Side-chain swaps in a minibinder against RuvA

A target leucine, with binder side chains gathered around it, was the most distinctive residue of this site on bacterial RuvA, a subunit of the Holliday junction branch migration complex.

Target sequence: MIAYLHGELKTKSSEQIVIDIHGVGYLVFIPLSTFYQLPEVGKEVRLFISTVIRDSSWQLFGFCSIEEKELFELMLGVSKIGPRLARNILSHISAEELRLAILSQDVARVRSVPGIGDKTARRLILELKDKVFPKRENANSITAAGSTGQKQTTEGEEAKRPEVWLSDRDRVASDAVEALISLGYSRLQAERAVNQVFFGAGEQLSIEELIKKALNRLAG

Starting binder: SFMDRFPGVDPSYYEHDYLLSVLKRRFGKKRRAYRRGEISRREYRAAKRAYLRDYAQVALAQLRQ

Modelled complex:
Amino acid sequence: MIAYLHGELKTKSSEQIVIDIHGVGYLVFIPLSTFYQLPEVGKEVRLFISTVIRDSSWQLFGFCSIEEKELFELMLGVSKIGPRLARNILSHISAEELRLAILSQDVARVRSVPGIGDKTARRLILELKDKVFPKRENANSITAAGSTGQKQTTEGEEAKRPEVWLSDRDRVASDAVEALISLGYSRLQAERAVNQVFFGAGEQLSIEELIKKALNRLAG
Amino acid sequence: SFMDRFPGVDPSYYEHDYLLSVLKRRFGKKRRAYRRGEISRREYRAAKRAYLRDYAQVALAQLRQ
């Protein structure tokens, strides 16, 4: 079982990457949420890995957070949900949104993922509701507060270091989301609005423009 | 509140575009101070978070006009 990989990013695409570790190239399948957080090719990268074994082959799936890895592995335990569908779900819903949707039984949110029908969405929620617990507030609050103390205490988990986990676009998006949260919007609302603006943008936006456009979606 | 951070500046008395320009100029001073090594990276990031919060507050008020 491979728990994590730490190496040089050799190639990247929206669905897969190669991480080089001392001349060994590991092919790693990733969700879009991880793709947008990757550094430039040639930079150091650390990912949490889920090793999926099927018949006589195995595949590596990579995530920027332990929460994404844990949810991915829980979803693999659901009937009719394979690794490709589980990756697709995490490509369209954040780990936090997915956890909240399961706990609140929000079928519509899960069904909004392309390739997820009503029956599959209900099955996912039904089978995971007793396996998903309220998110530990300390982990999310620590990330939201920007405390480096927890990052320092998790030094052994180097896959969570900021320069590996965030790209310029993700830093801009994170800063915009925090600004919207400070106005009283939920993290779910803020992330959705910011992502929708980024999805619709043909070119790079300043953070000020991103905030204004996201506010139009939230207040308009 | 915005007034705690900007004494003597009541958002209801000024055009929102003027307030946004004030915020941008004040943050620009912090950015230059950081480039000169006069403030730490932590101090700069805190100033950026505060700037973006205040920016979003004024931008929301502008949208609601």
């Amino acid at each position: 079982m491979i728990a994590y990989l730490h190496g040089e990013l050799k190639t990247k695409s929206s669905e897969q990457i190669v991480i080089d570790i001392h001349g060994v190239g590991y092919l790693v399948f990733i969700p879009l949420s991880t793709f947008y957080q990757l550094p430039e090719v040639g930079k150091e990268v650390r990912l949490f890995i889920s090793t999926v074994i099927r018949d006589s082959s195995w595949q590596l799936f990579g995530f920027c957070s332990i929460e994404e890895k844990e949810l991915f592995e829980l979803m693999l335990g659901v009937s009719k949900i394979g690794p490709r569908l589980a990756r697709n779900i995490l490509s369209h819903i954040s780990a936090e949104e997915l956890r909240l949707a399961i706990l609140s039984q929000d079928v519509a949110r899960v069904r909004s993922v392309p390739g997820i029908g009503d029956k599959t969405a209900r099955r996912l929620i039904l089978e995971l509701k007793d396996k998903v617990f309220p998110k530990r507030e300390n982990a999310n609050s620590i990330t939201a507060a920007g405390s480096t103390g927890q990052k320092q205490t998790t030094e052994g988990e180097e896959a969570k270091r900021p320069e590996v986990w965030l790209s310029d676009r993700d830093r801009v998006a994170s800063d915009a989301v925090e600004a919207l949260i400070s106005l009283g919007y939920s993290r779910l609302q803020a992330e959705r609005a910011v992502n929708q603006v980024f999805f619709g943008a043909g070119e790079q936006l300043s953070i000020e423009e991103l905030i204004k456009k996201a506010l139009n979606r939230l207040a308009g | 509140s915005f007034m705690d951070r900007f004494p003597g500046v009541d958002p209801s008395y000024y055009e929102h575009d003027y307030l946004l320009s004030v915020l941008k100029r004040r943050f620009g001073k912090k950015r230059r101070a950081y480039r000169r090594g006069e403030i730490s990276r932590r101090e700069y990031r805190a100033a950026k978070r505060a700037y973006l919060r205040d920016y979003a507050q004024v931008a929301l008020a502008q949208l609601r006009q």

All structures and binding effects here were computed, not measured. The binder had 65 residues, so every higher residue number belongs to the target. At the start, binder helix 3 lay across that leucine, L183, and nearby I207, I211 and L215, with polar contacts to D175 and E208. Each mutant was compared with the parent sequence, the best design up to that point.

1. The first mutant swapped S to T at position 12, in a loop off the interface, and K to Y at position 48, whose lysine formed a salt bridge from helix 3 to D175. It was predicted to roughly match the parent sequence and was set aside. Y48 rested against D175 while binder R45 took over the salt bridge, possibly offsetting the loss.

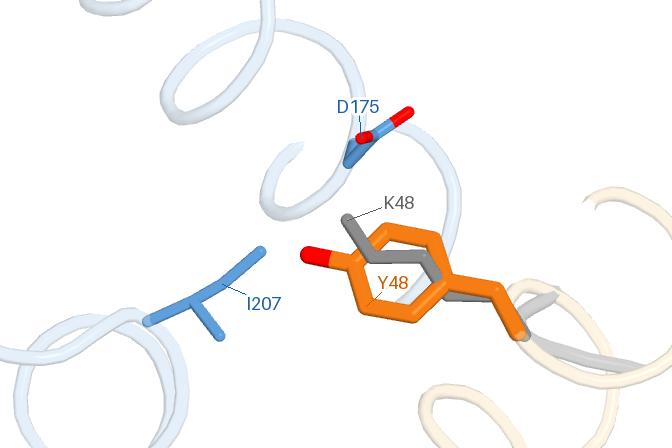
K to Y at position 48 near target D175 and I207, with the old side chain gray, the new one orange and target residues blue. Each close-up shows one of several predicted models, with close polar atoms joined by dashes; the discussion ignores those that don't recur across predictions.

2. Next came V to Q at position 9, a loop residue without steady contact, and L to R at position 60, which met L183 and L215 from helix 3. The modelled grip tightened, and both swaps were kept. In a new pose, Q9 stayed free, while R60 retained both leucine contacts, reached Y185 and hydrogen-bonded to the L183 backbone. Arginine probably suited this spot because its long stem can pack while its tip donates a hydrogen bond.

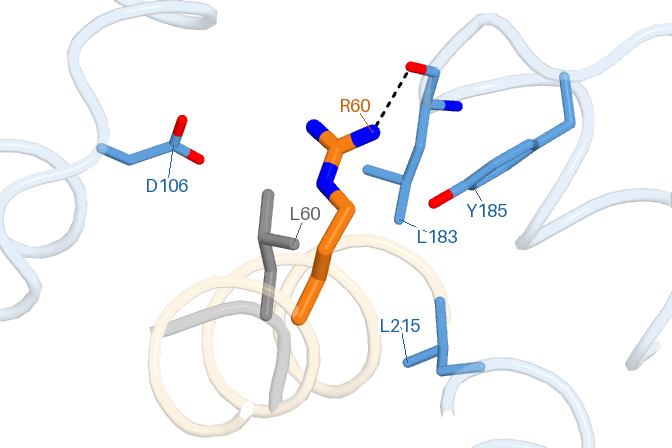
L to R at position 60 near target L183, Y185 and L215, with the old binder laid onto the new pose.

3. R to L at position 26, in helix 2, accompanied Y to F at position 51, in helix 3. The arginine had paired with E96, and the tyrosine had hydrogen-bonded to E208. The swaps left predicted affinity far lower and were dropped. The pose changed, L26 lost contact and F51 only grazed E208. Both target acids had lost a polar partner, and either loss could have been responsible.

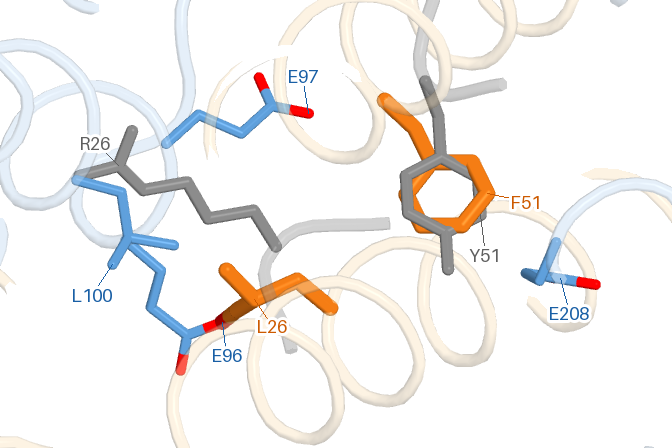
R to L at position 26 and Y to F at position 51, with target E96, E97, L100 and E208.

4. Helix 3 received Q to E at position 57, which had hydrogen-bonded to D106 and touched R109, and R to E at position 60, the partner of the L183 backbone. The computed binding outlook was negative, so the parent sequence stood. E57 moved against L183. E60 still packed and hydrogen-bonded to Y185, but glutamate could not donate the backbone bond, a plausible cost.

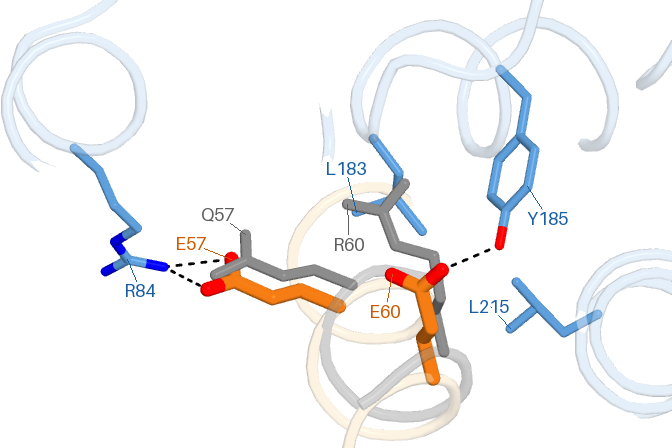
Q to E at position 57 and R to E at position 60, with target L183, Y185 and L215.

5. This mutant combined K to E at position 48, R to T at position 60 and R to F at position 64. K48 had paired with D175, R60 had bonded to L183, and R64 had been free. In the model, binding appeared severely impaired, and nothing was kept. No reliable pose emerged, so repulsion from D175 and loss of arginine's reach remained conjectures.

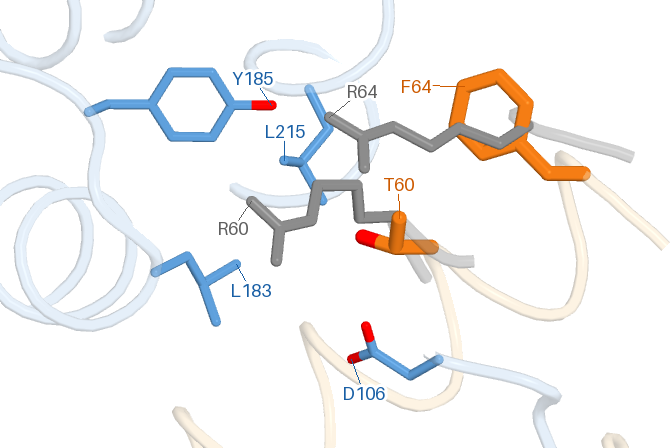
R to T at position 60 and R to F at position 64, laid onto the earlier pose near target D106, L183, Y185 and L215.

6. P to L at position 11, in the loop, came with H to L at position 16 and K to E at position 24, both in helix 2. The proline had no steady partner, the histidine bonded to the S104 backbone, and the lysine brushed E208. The mutant was predicted to outbind the parent sequence and replaced it. In a different pose, L11 met L103, L16 lost contact and E24 still brushed E208. The new hydrophobic pairing may have helped, though no swap was isolated.

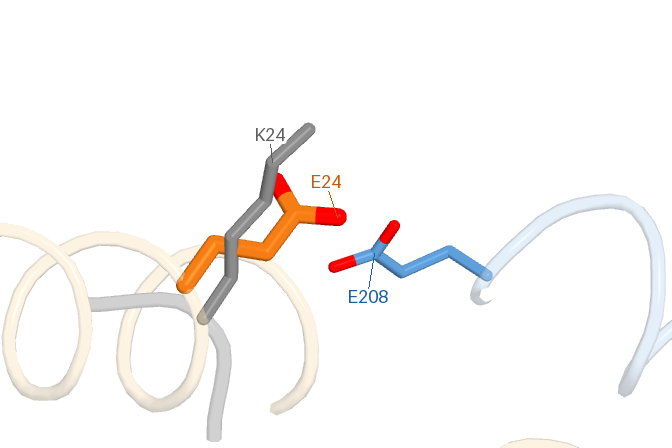
K to E at position 24 near target E208, with the old binder laid onto the new pose.

7. Helix 2 took Y to H at position 14 and R to P at position 35, where the old residues had skimmed R136 and E157, respectively. The predicted grip neither tightened nor loosened, and the parent sequence stayed. H14 grazed P134 and K135, while P35 had no lasting contact. Both positions were probably peripheral to binding.

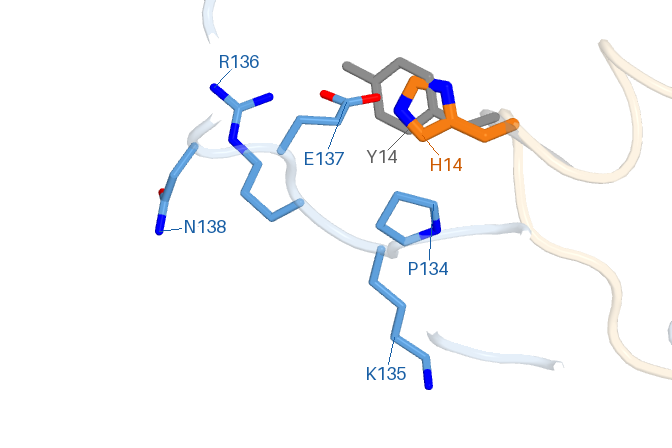
Y to H at position 14, with target P134, K135 and R136.

8. The swaps were Y to L at position 18, L to M at position 19 and L to A at position 52. In helix 2, Y18 had lain against R99 and F133, and L19 against L103; in helix 3, L52 had met D175, I207 and I211. Computed affinity came out lower, and the mutant was discarded. L18 and M19 lost contact, A52 scarcely reached its neighbours, and binder F6 and E15 left L103. Thinner packing on both helices was the likely cause.

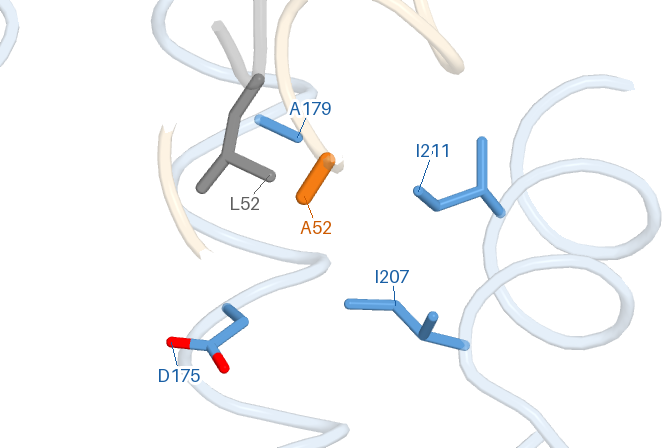
L to A at position 52, with target D175, A179, I207 and I211.

9. P to A at position 7, a free loop residue, joined K to Y at position 48 and Q to E at position 57. K48 had paired with D175, and Q57 had touched L183. The predicted binding outlook was positive, and all three were carried forward. A7 stayed free, Y48 lay against D175 and E57 against L183. Elsewhere, binder R5 gained a salt bridge to D106, F6 reached L100 and Q9 met Q105. Removing proline may have let that segment settle, but the other swaps, previously tried in different combinations without gain, could also have contributed.

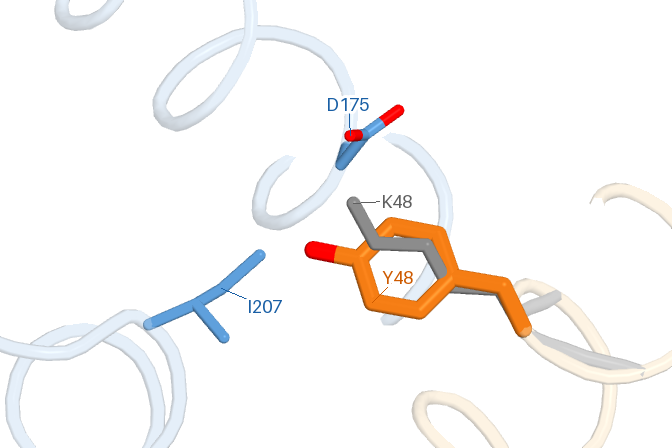
K to Y at position 48 near target D175 and I207, with the old binder laid onto the new pose.

10. This mutant carried F to V at position 2, Y to H at position 44 and E to H at position 57. F2, in helix 1, had grazed L100, Y44 had been free, and E57 had touched L183. Modelled binding appeared greatly weakened, and the swaps were rejected. V2 and H44 made no steady contact, H57 stayed on L183, and binder Q9 left S104 and Q105. These modest changes did not explain so large a drop.

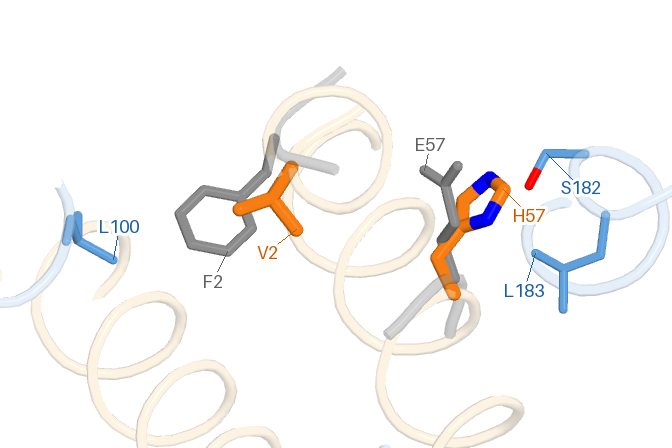
F to V at position 2 and E to H at position 57, with target L100, S182 and L183.

11. F to Y at position 6, in helix 1, was paired with Y to F at position 18. F6 had covered L100, L103 and S104, and Y18 had leaned on R99. The mutant was predicted to underperform the parent sequence and was not kept. F18 added L100 and F133, but Y6 left L100, and binder R5 lost its salt bridges to E97 and D106. The added hydroxyl may have displaced helix 1 on this hydrophobic patch.

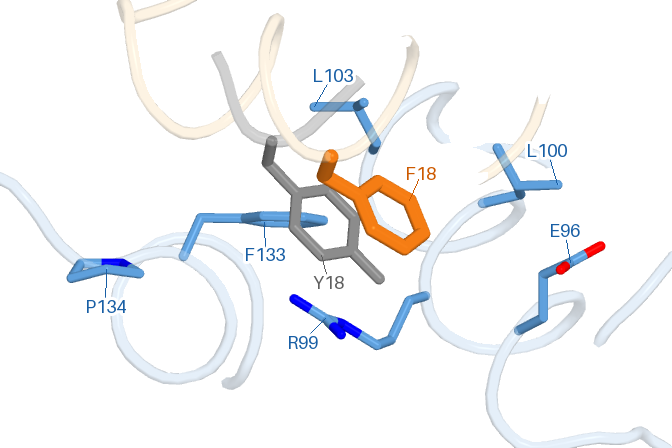
Y to F at position 18, with target R99, L100 and F133.

12. Helix 3 took Y to R at position 44, R to A at position 60 and L to Y at position 63. Y44 had been free, R60 had engaged L183, Y185 and L215, and L63 had met L215 and N216. The computed grip loosened, leaving the parent sequence in place. R44 stayed free, A60 retained only L215, and Y63 traded L215 for K212. Losing arginine's reach and backbone bond was again a plausible cause.

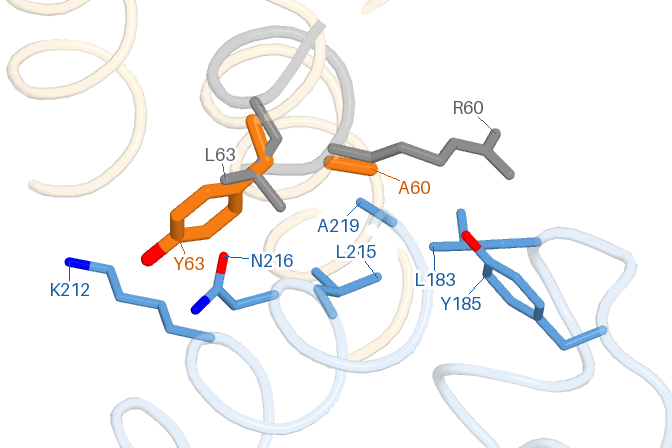
R to A at position 60 and L to Y at position 63, with target L183, Y185, K212, L215 and N216.

13. E to D at position 24 came with R to E at position 45 and L to G at position 63. E24 had brushed E208, R45 had no steady partner, and L63 had covered L215 and N216. These swaps left expected affinity much lower and were abandoned. In a different pose, D24 formed a salt bridge with R217, while E45 and G63 made no lasting contact. Glycine removed packing and may also have frayed the end of helix 3.

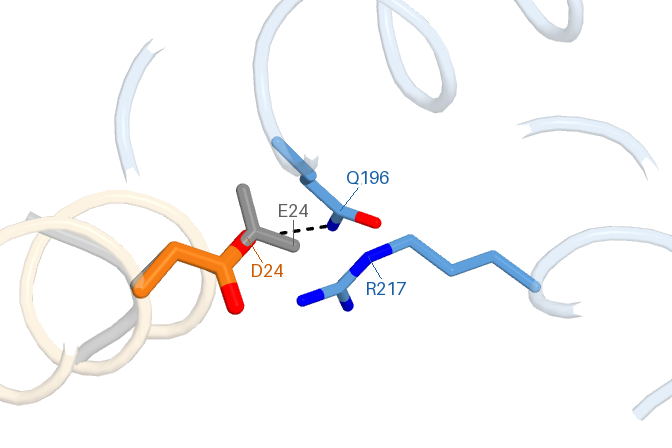
E to D at position 24 near target Q196 and R217, with the old binder laid onto the new pose.

14. The swaps were F to L at position 2, Y to R at position 18 and E to D at position 24. F2 had skimmed L100, Y18 had rested on R99, and E24 had brushed E208. The modelled binding outlook was strongly negative, and none was retained. No new side chain held a contact, and binder R5 lost E97, L100 and D106. Placing arginine near the like-charged R99 may have helped shift the pose.

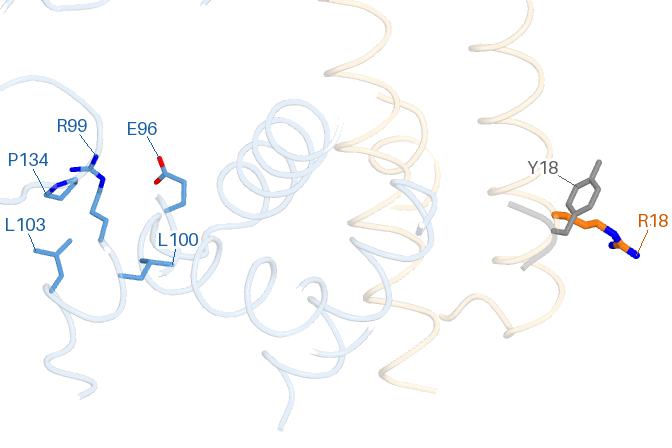
Y to R at position 18, with target E96, R99, L100 and L103.

15. F to H at position 6 replaced the ring covering L100, L103 and S104, and R to W at position 41 changed a free residue in helix 3. Binding appeared impaired in the model, so the parent sequence remained. H6 hydrogen-bonded to Q105 and the L103 backbone, W41 grazed R171, and binder R5 again lost its salt bridges. As with tyrosine, a more polar ring seemed a poor substitute at position 6.

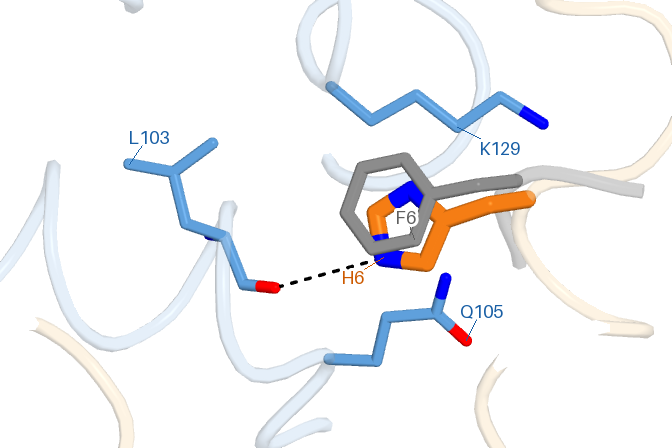
F to H at position 6, with target L103, Q105 and K129.

Mutant 9 was the best design, predicted to bind far better than the start. It carried A7, Q9, L11, L16, E24, Y48, E57 and R60, accumulated from mutants 2, 6 and 9.

Final binder: SFMDRFAGQDLSYYELDYLLSVLERRFGKKRRAYRRGEISRREYRAAYRAYLRDYAEVARAQLRQ

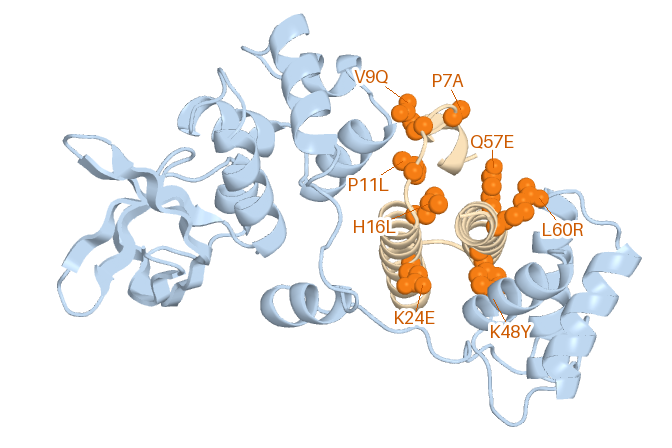
The final complex, with the target pale blue, the binder pale orange and side chains that differ from the start as orange spheres.

Because swaps always came in groups, preferences at single positions remained inferences. Along binder helix 3, the predictions favored arginine at 60 for packing and bonding to the L183 backbone, leucines at 52 and 63 against I207, I211 and L215, and tyrosine at 51 to hydrogen-bond with E208. On the target patch around L100 and L103, they favored nonpolar F6 and L11, with Y18 against R99 and positively charged R5, R25 and R26 facing the acids E96, E97 and D106. They disfavored designs that shortened the helix 3 packing residues, put a polar ring at position 6, took the aromatic ring from position 18, or removed the polar groups at positions 26 and 51.